Engineer: The target is a putative acyl carrier protein from bacteria: MEEKLISIFNTVREGSGLGDLTTINDQMDLRKDIGFDSFNLAELTVHVEEEFGVDIFEDGIVNTVGEIKAKLNS

The starting nanobody, numbered straight along its chain, is: QVQLAETGGGLVQPGGARTLSCAASESIFSFNVIGWYRQAPGKPRELVAEILPGKYLFYGDSLKGRFTISRDNAANTVNLQMNNLAPEDTALYYCNARRFVGGGAESYWGQGTQVTVSS

Structure prediction before any mutation:
């Protein structure tokens, strides 16, 4: 799961000219730490649904990597 | 060419409420993010609220839960309900819509609608 998330994050970050992440942790904030704006978050949801079959924003706001993982494990 | 039109601005008393509407010339579901921004004179433009298709709402930090963004599918609008308005909310309010296109992104802005909260 985590390796796929890093790959997805790097795909979205590349579109914004950001460098690649090598690691992630559950406390990282999607906006402040991963560097996503709302448009990047919209792109993120497309990739996550394609890979995992889950709409991570179905139930509301998700702010951290840990919250994404919780949606994927539920 | 995508056209965005803001309506609902005007003069309002402190503590009052106002609903702004952003009408789009094509389906609002053709965009990946639609949002409201505001700019007071001499200040930078700031994010008020954004809505993604279906499920995600995001609000700027300064709003303190007083504003609500929503879609009206029948009217093809994105609306901003503003409650408990204060003079600090006086600004030109803009609608923005953005979407993915092959190899990039498109971003569209409306002309803006003025909200003035009397002191």
């Amino acid at each position: 799961m985590e390796e796929k998330l890093i790959s997805i994050f790097n795909t979205v970050r590349e579109g914004s000219g950001l460098g690649d992440l090598t690691t992630i942790n559950d406390q990282m904030d999607l906006r402040k730490d991963i560097g996503f704006d709302s448009f990047n978050l919209a792109e993120l949801t497309v990739h996550v649904e394609e890979e995992f079959g889950v709409d991570i924003f179905e139930d509301g706001i998700v702010n951290t990597v840990g919250e994404i993982k919780a949606k994927l494990n539920s | 060419q995508v056209q965005l039109a803001e309506t609902g601005g005007g003069l309002v008393q402190p503590g009052g409420a106002r609903t702004l509407s952003c009408a789009a010339s094509e389906s609002i579901f053709s965009f990946n993010v639609i949002g409201w921004y505001r700019q007071a004179p001499g200040k930078p433009r700031e994010l008020v609220a954004e809505i993604l298709p279906g499920k995600y709402l995001f609000y700027g930090d300064s709003l303190k839960g007083r504003f609500t963004i929503s879609r009206d599918n029948a009217a093809n609008t994105v609306n901003l309900q503003m409650n408990n308005l204060a003079p600090e909310d006086t600004a030109l309010y803009y609608c923005n819509a953005r979407r993915f296109v092959g190899g990039g992104a498109e971003s569209y802005w409306g002309q803006g609608t003025q909200v003035t909260v009397s002191s």

Analyst: All structures and effects on binding here are computed by a prediction model, not measured in a laboratory.

Engineer: What happens with F100S and A105Q, both in the binder's CDR3?

Analyst: Neither old residue has a known partner, because the model cannot place the starting nanobody reliably. Predicted affinity falls. The variant's placement is also uncertain, so contacts offer no explanation.

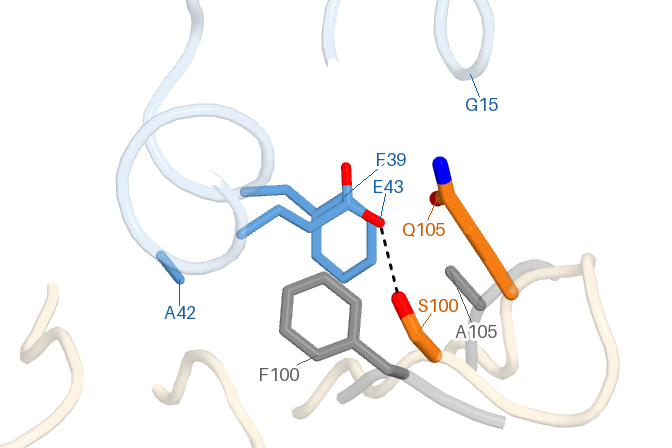
F100S and A105Q near target F39, A42 and E43, with old side chains gray, new ones orange and target residues blue. Only one of the repeated predictions is pictured each time, with dashes for its possible hydrogen bonds; the discussion ignores those that don't recur across predictions.

Engineer: Back on the starting sequence, what about F58I in CDR2 with F100Y?

Analyst: Neither phenylalanine has dependable contacts. The pair is predicted to bind worse. One swap trades a ring for a branched chain and the other adds a hydroxyl, but the docking stays unresolved.

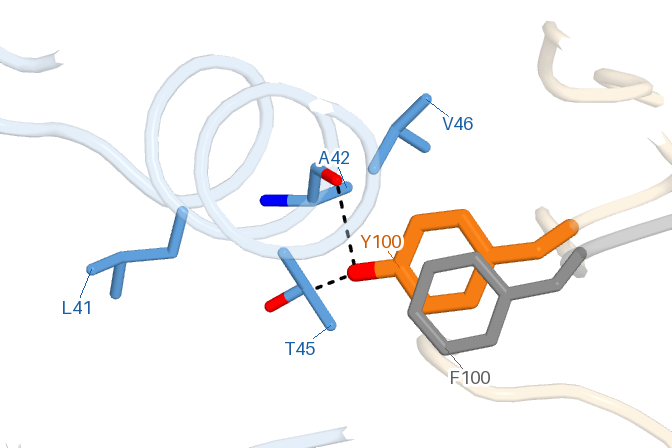
F100Y near target L41, A42, T45 and V46, with the old binder laid onto the new pose.

Engineer: And Y56W in CDR2 with F100L?

Analyst: What these two aromatics touch is unknown. Predicted affinity is lower. Enlarging one and shrinking the other leaves the binder without a clear position, so I cannot separate their effects.

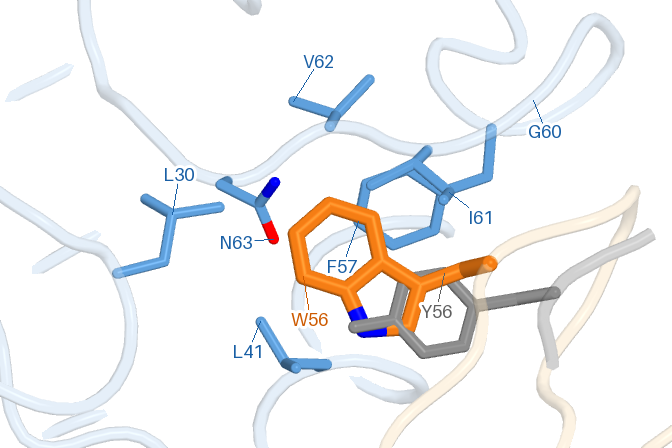
Y56W near target L41, F57 and I61.

Engineer: Suppose L52K adds a charge to CDR2 while R98M removes one from CDR3.

Analyst: Neither the leucine nor the arginine can be assigned a partner. This variant is less likely to bind, by the model, and yields no trustworthy complex to show why.

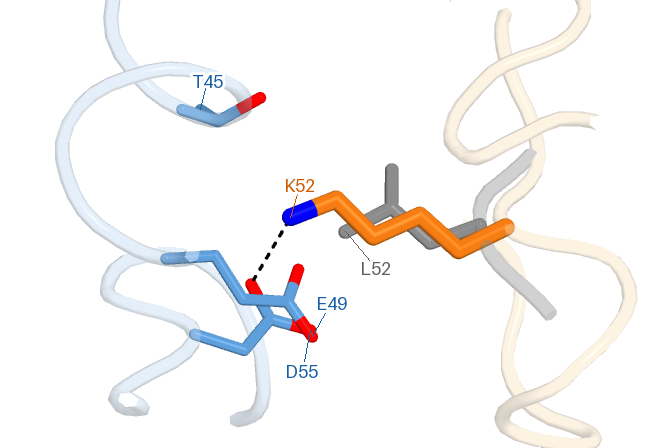
L52K near target T45, E49 and D55, with the old binder laid onto the new pose.

Engineer: How about the milder swaps S30N in CDR1 and K55R in CDR2?

Analyst: The original contacts are uncertain here too. The swaps are predicted to weaken binding, although they preserve polarity and charge. With the placement still in doubt, the cause is unclear.

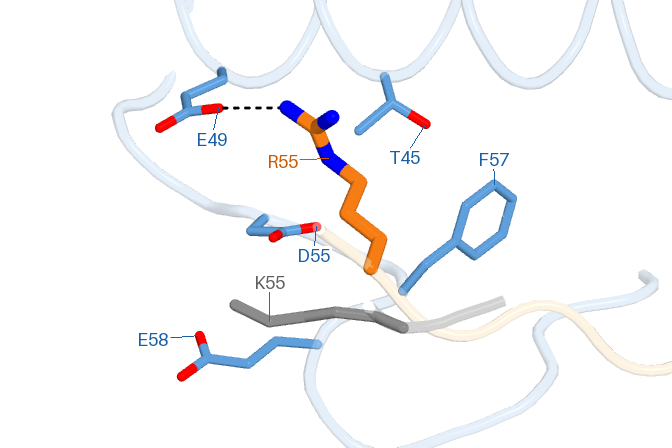
K55R near target E49, D55 and E58.

Engineer: What do N32F in CDR1 and F100R do?

Analyst: Neither starting residue has an established contact. Predicted affinity drops. CDR1 gains a ring and CDR3 exchanges one for a charge, but no convincing binding mode emerges.

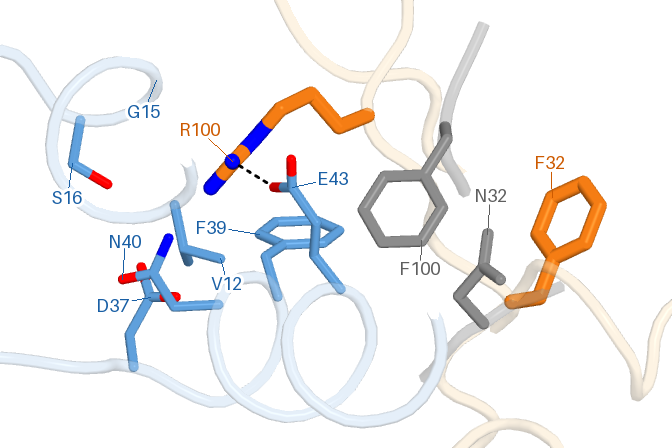
N32F and F100R near target D37, F39, N40 and E43.

Engineer: What about P53L and F58L in CDR2, together with A105Q?

Analyst: None of the three has a defined partner beforehand. Predicted affinity rises sharply, and this becomes the parent sequence. The model now places the binder with confidence: L53 rests against target A42 and V46, L58 against target S38 and I61, and Q105 against target F39. The leucines plausibly suit this largely nonpolar surface, and losing proline may let the loop adjust. No swap can take sole credit, though A105Q did not bring this about when paired with F100S.

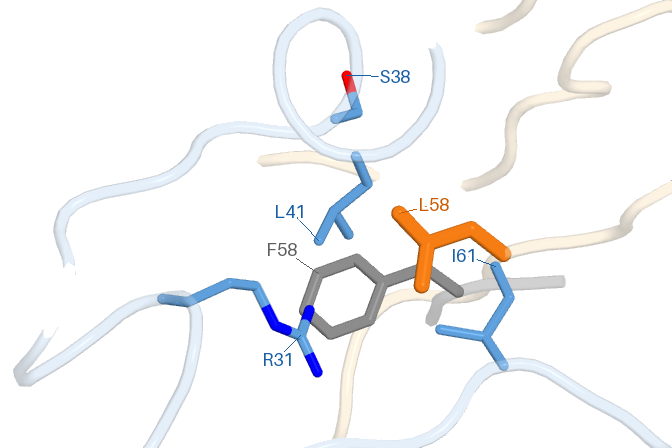
F58L near target R31, S38, L41 and I61.

Engineer: On that parent sequence, what comes of K55H, Y56A and F100Y?

Analyst: Binder K55 forms a salt bridge with target D55. Binder Y56 hydrogen-bonds to the same aspartate and lies against it and target F57 and I61. Binder F100 covers target F39, A42, E43 and V46.

The variant is predicted to bind much worse. The binder shifts: H55 hydrogen-bonds to the backbone of target F57 and touches target I61, Y100 gains a hydrogen bond to target H47, and binder E50 pairs with target R31. But A56 holds nothing steadily, and binder L58 leaves target S38. Losing the tyrosine ring and both bonds to target D55 probably outweighs the gains.

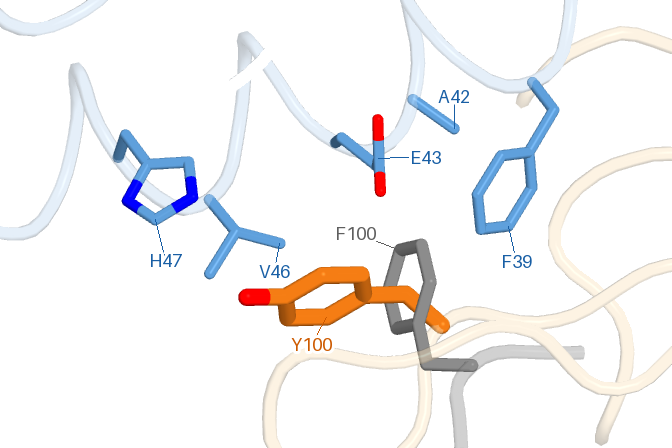
F100Y near target F39, E43, V46 and H47.

Engineer: What if L58F restores the phenylalanine, alongside R98E?

Analyst: Binder L58 sits against target S38 and I61, while binder R98 makes a salt bridge to target D37 and leans on target F39. Predicted affinity is far lower. The complex is no longer well defined. Glutamate would probably repel target D37, and the ring may fit poorly at 58, but either could be responsible.

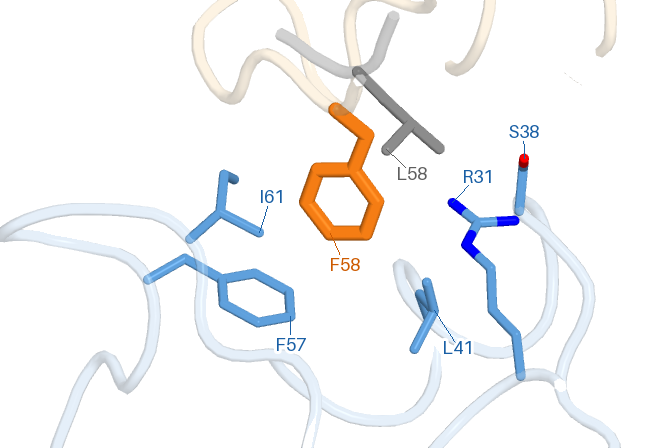
L58F near target S38, L41, F57 and I61.

Engineer: How do Y56R and L57H fare in CDR2?

Analyst: Binder Y56 supplies its hydrogen bond and its packing around target D55, F57 and I61, whereas binder L57 only grazes target I61. The pair is predicted to weaken binding greatly. The model loses track of where the binder sits. Arginine could in principle pair with aspartate, but like alanine earlier it lacks the ring, which I suspect matters here.

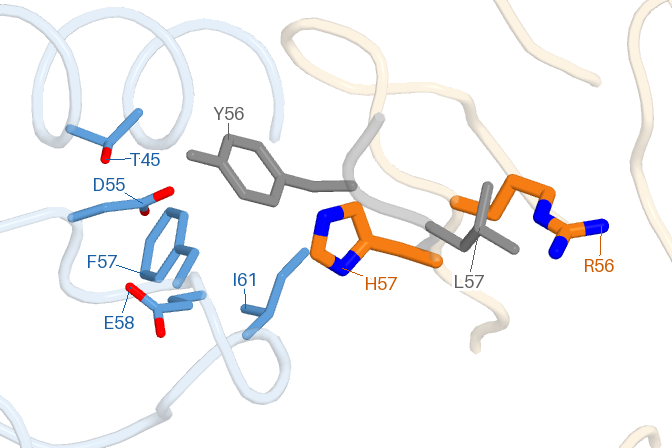
Y56R and L57H near target D55, F57 and I61, with the variant laid onto the earlier design's pose.

Engineer: Take V33A in CDR1 with R99Y and Q105S in CDR3.

Analyst: All three binder residues meet target F39, though R99 only lightly. This variant is much less likely to bind, by the model. None of the replacements keeps a steady contact, and binder R98 also loses target D37 and F39, while binder D61 gains a salt bridge to target K32. Shortening two side chains probably dismantles the enclosure around target F39.

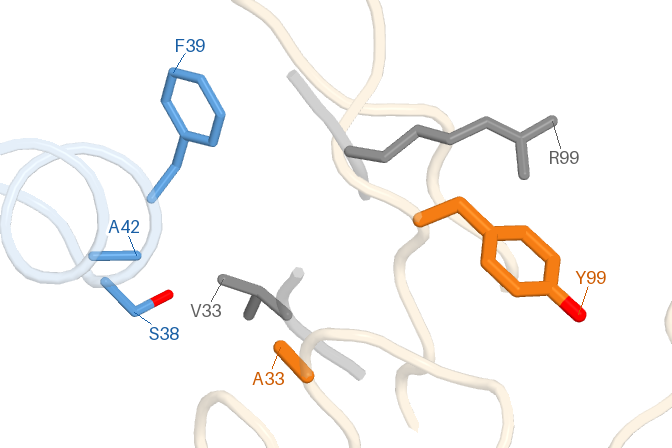
V33A and R99Y near target S38, F39 and A42.

Engineer: What about E50N in CDR2 with F100S?

Analyst: Binder E50 hydrogen-bonds to target S38, and binder F100 spreads over target F39, A42, E43 and V46. Predicted affinity is higher, so both swaps enter the parent sequence.

N50 keeps the hydrogen bond and also nestles against target S38. S100 merely brushes target F39, and binder K55 loses its salt bridge, but binder N32 now reaches target F39 while binder V33 and L52 reach target S38. Removing bulk and a negative charge may let the loops settle closer. F100S also appeared in a variant predicted to bind worse, so its value may depend on its companions.

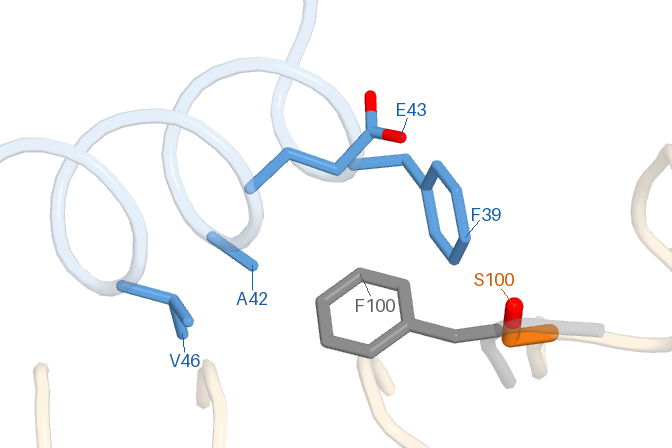
F100S near target F39, A42, E43 and V46.

Engineer: From there, what do L57I and R99F do?

Analyst: Both positions are peripheral, with binder L57 skimming target I61 and binder R99 skimming target F39. Predicted affinity falls. The replacements make equally faint contacts, so these do not explain it. Losing a positive charge beside an acidic target is one possibility.

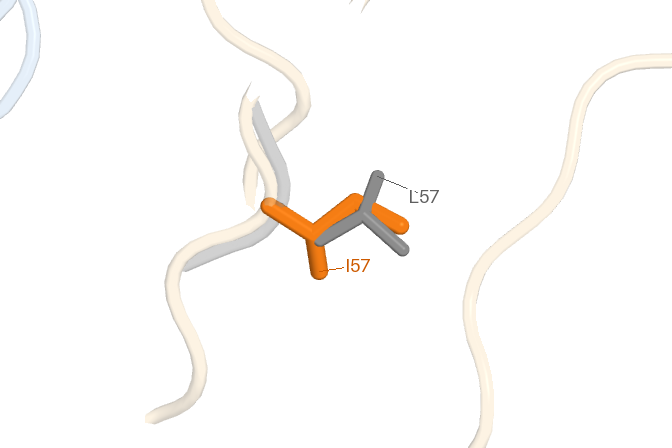
L57I, with no target residue close enough to be drawn.

Engineer: And V33Y, L58I and R99Q together?

Analyst: Binder V33 fits against target S38 and F39, binder L58 against target S38 and I61, and R99 remains marginal. The combination is predicted to bind far worse. No reliable placement survives. Tyrosine may be too large at 33, just as alanine may have been too small, and isoleucine branches closer to the backbone than leucine, which could spoil the fit at 58.

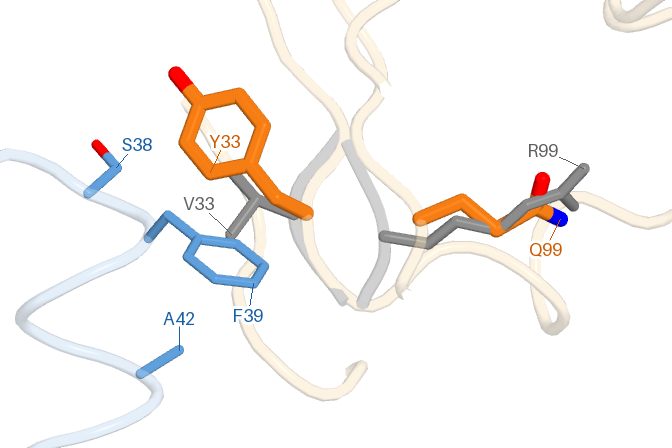
V33Y and R99Q near target S38, F39 and A42, with the variant laid onto the earlier design's pose.

Engineer: What happens when L53W and L58N replace two CDR2 leucines?

Analyst: Binder L53 now rests on target A42, and L58 still spans target S38 and I61. Predicted affinity drops steeply, and the docking becomes uncertain. Tryptophan could crowd the target's helix, while asparagine would offer a polar amide to nonpolar target I61. Their shares cannot be separated.

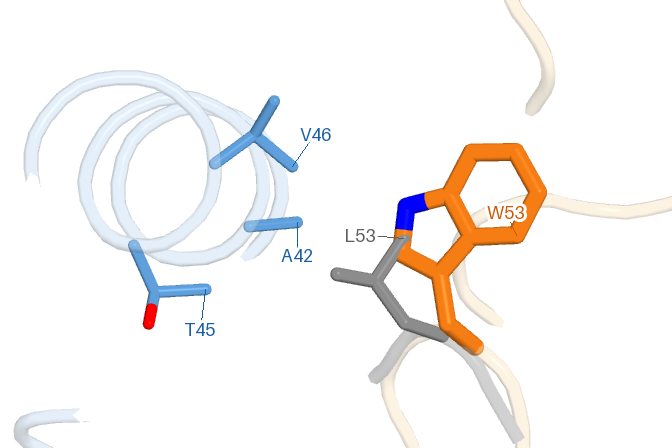
L53W near target A42, T45 and V46, with the variant laid onto the earlier design's pose.

Engineer: How about L52A with R98L?

Analyst: Binder L52 lies across target S38, L41 and A42, and binder R98 holds target D37 and F39. The swaps are predicted to weaken binding severely. The model cannot settle on a complex. Alanine would likely leave a gap against the helix, and leucine cannot replace arginine's salt bridge.

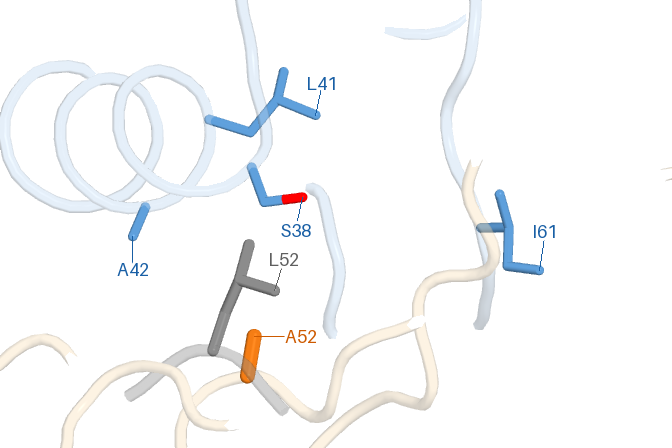
L52A near target S38, L41, A42 and I61.

Engineer: What about replacing two glycines, with G54N in CDR2 and G102R in CDR3?

Analyst: Neither glycine touches the target consistently. Predicted affinity rises, and this variant becomes the parent sequence. The new residues make no lasting contact either, so direct interactions do not account for it. The loops may become less flexible, or arginine may complement the target's overall negative charge, but both ideas are speculative.

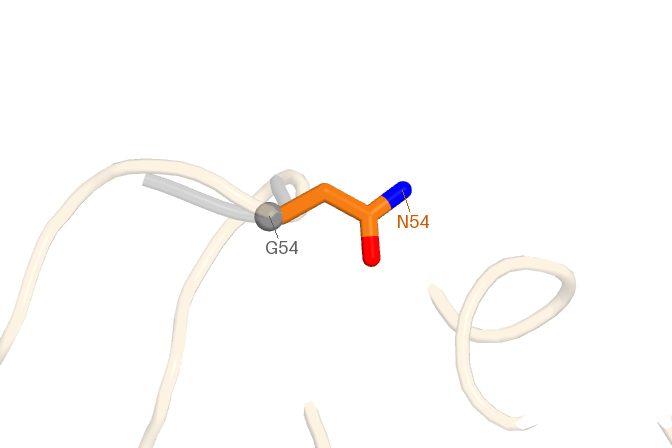
G54N, with no target residue close enough to be drawn.

Engineer: And if L58W and Q105Y bring in two aromatics?

Analyst: Binder L58 contacts target S38 and I61, and binder Q105 contacts target F39. Predicted affinity is much lower. The binder again has no dependable position, perhaps because the rings are too bulky. Every variant that replaces L58 fares far worse in the predictions, although each also carries another swap.

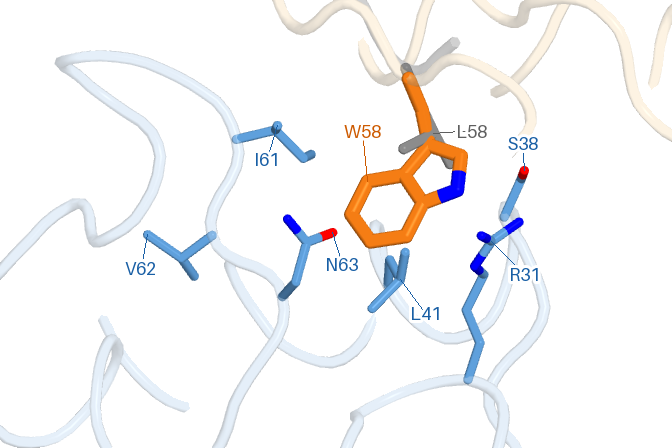
L58W near target R31, S38, L41 and I61.

Engineer: Which design comes out best overall?

Analyst: It carries E50N, P53L, G54N, F58L, F100S, G102R and A105Q, and is predicted to bind far better than the start, with a confidently modelled interface: QVQLAETGGGLVQPGGARTLSCAASESIFSFNVIGWYRQAPGKPRELVANILLNKYLLYGDSLKGRFTISRDNAANTVNLQMNNLAPEDTALYYCNARRSVRGGQESYWGQGTQVTVSS

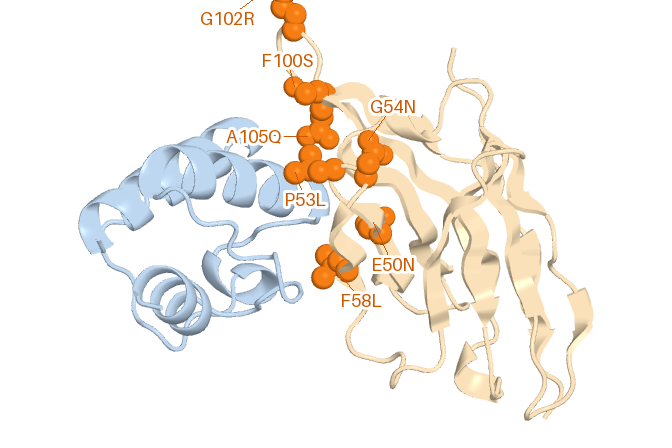
The whole final complex, with the target pale blue, the binder pale orange and side chains that differ from the start as orange spheres.

Engineer: So what does this target want from a binder?

Analyst: The predictions favor medium-sized nonpolar side chains along its helical face and neighboring loop. Binder L52 covers target L41 and A42, binder L53 meets target A42, and binder L58 joins target S38 and I61. Target F39 is surrounded by binder N32, V33, R98 and Q105, with valine apparently a suitable size at 33. Binder Y56 provides a ring against target F57 and I61, plus a hydrogen bond to target D55.

Matched polar partners complete the modelled interface. Binder N50 hydrogen-bonds to target S38, binder R98 pairs with target D37, and binder D61, in the framework, pairs with target R31. The salt bridge from binder K55 to target D55 is also present again in this design. A small serine is accepted at binder position 100.

The predictions argue against large rings at binder positions 33, 53 and 58, alanine at 33 or 52, and giving up the leucine at 58, the tyrosine at 56 or the positive charge at 98. Since every variant combines swaps, these preferences for individual positions remain inferences.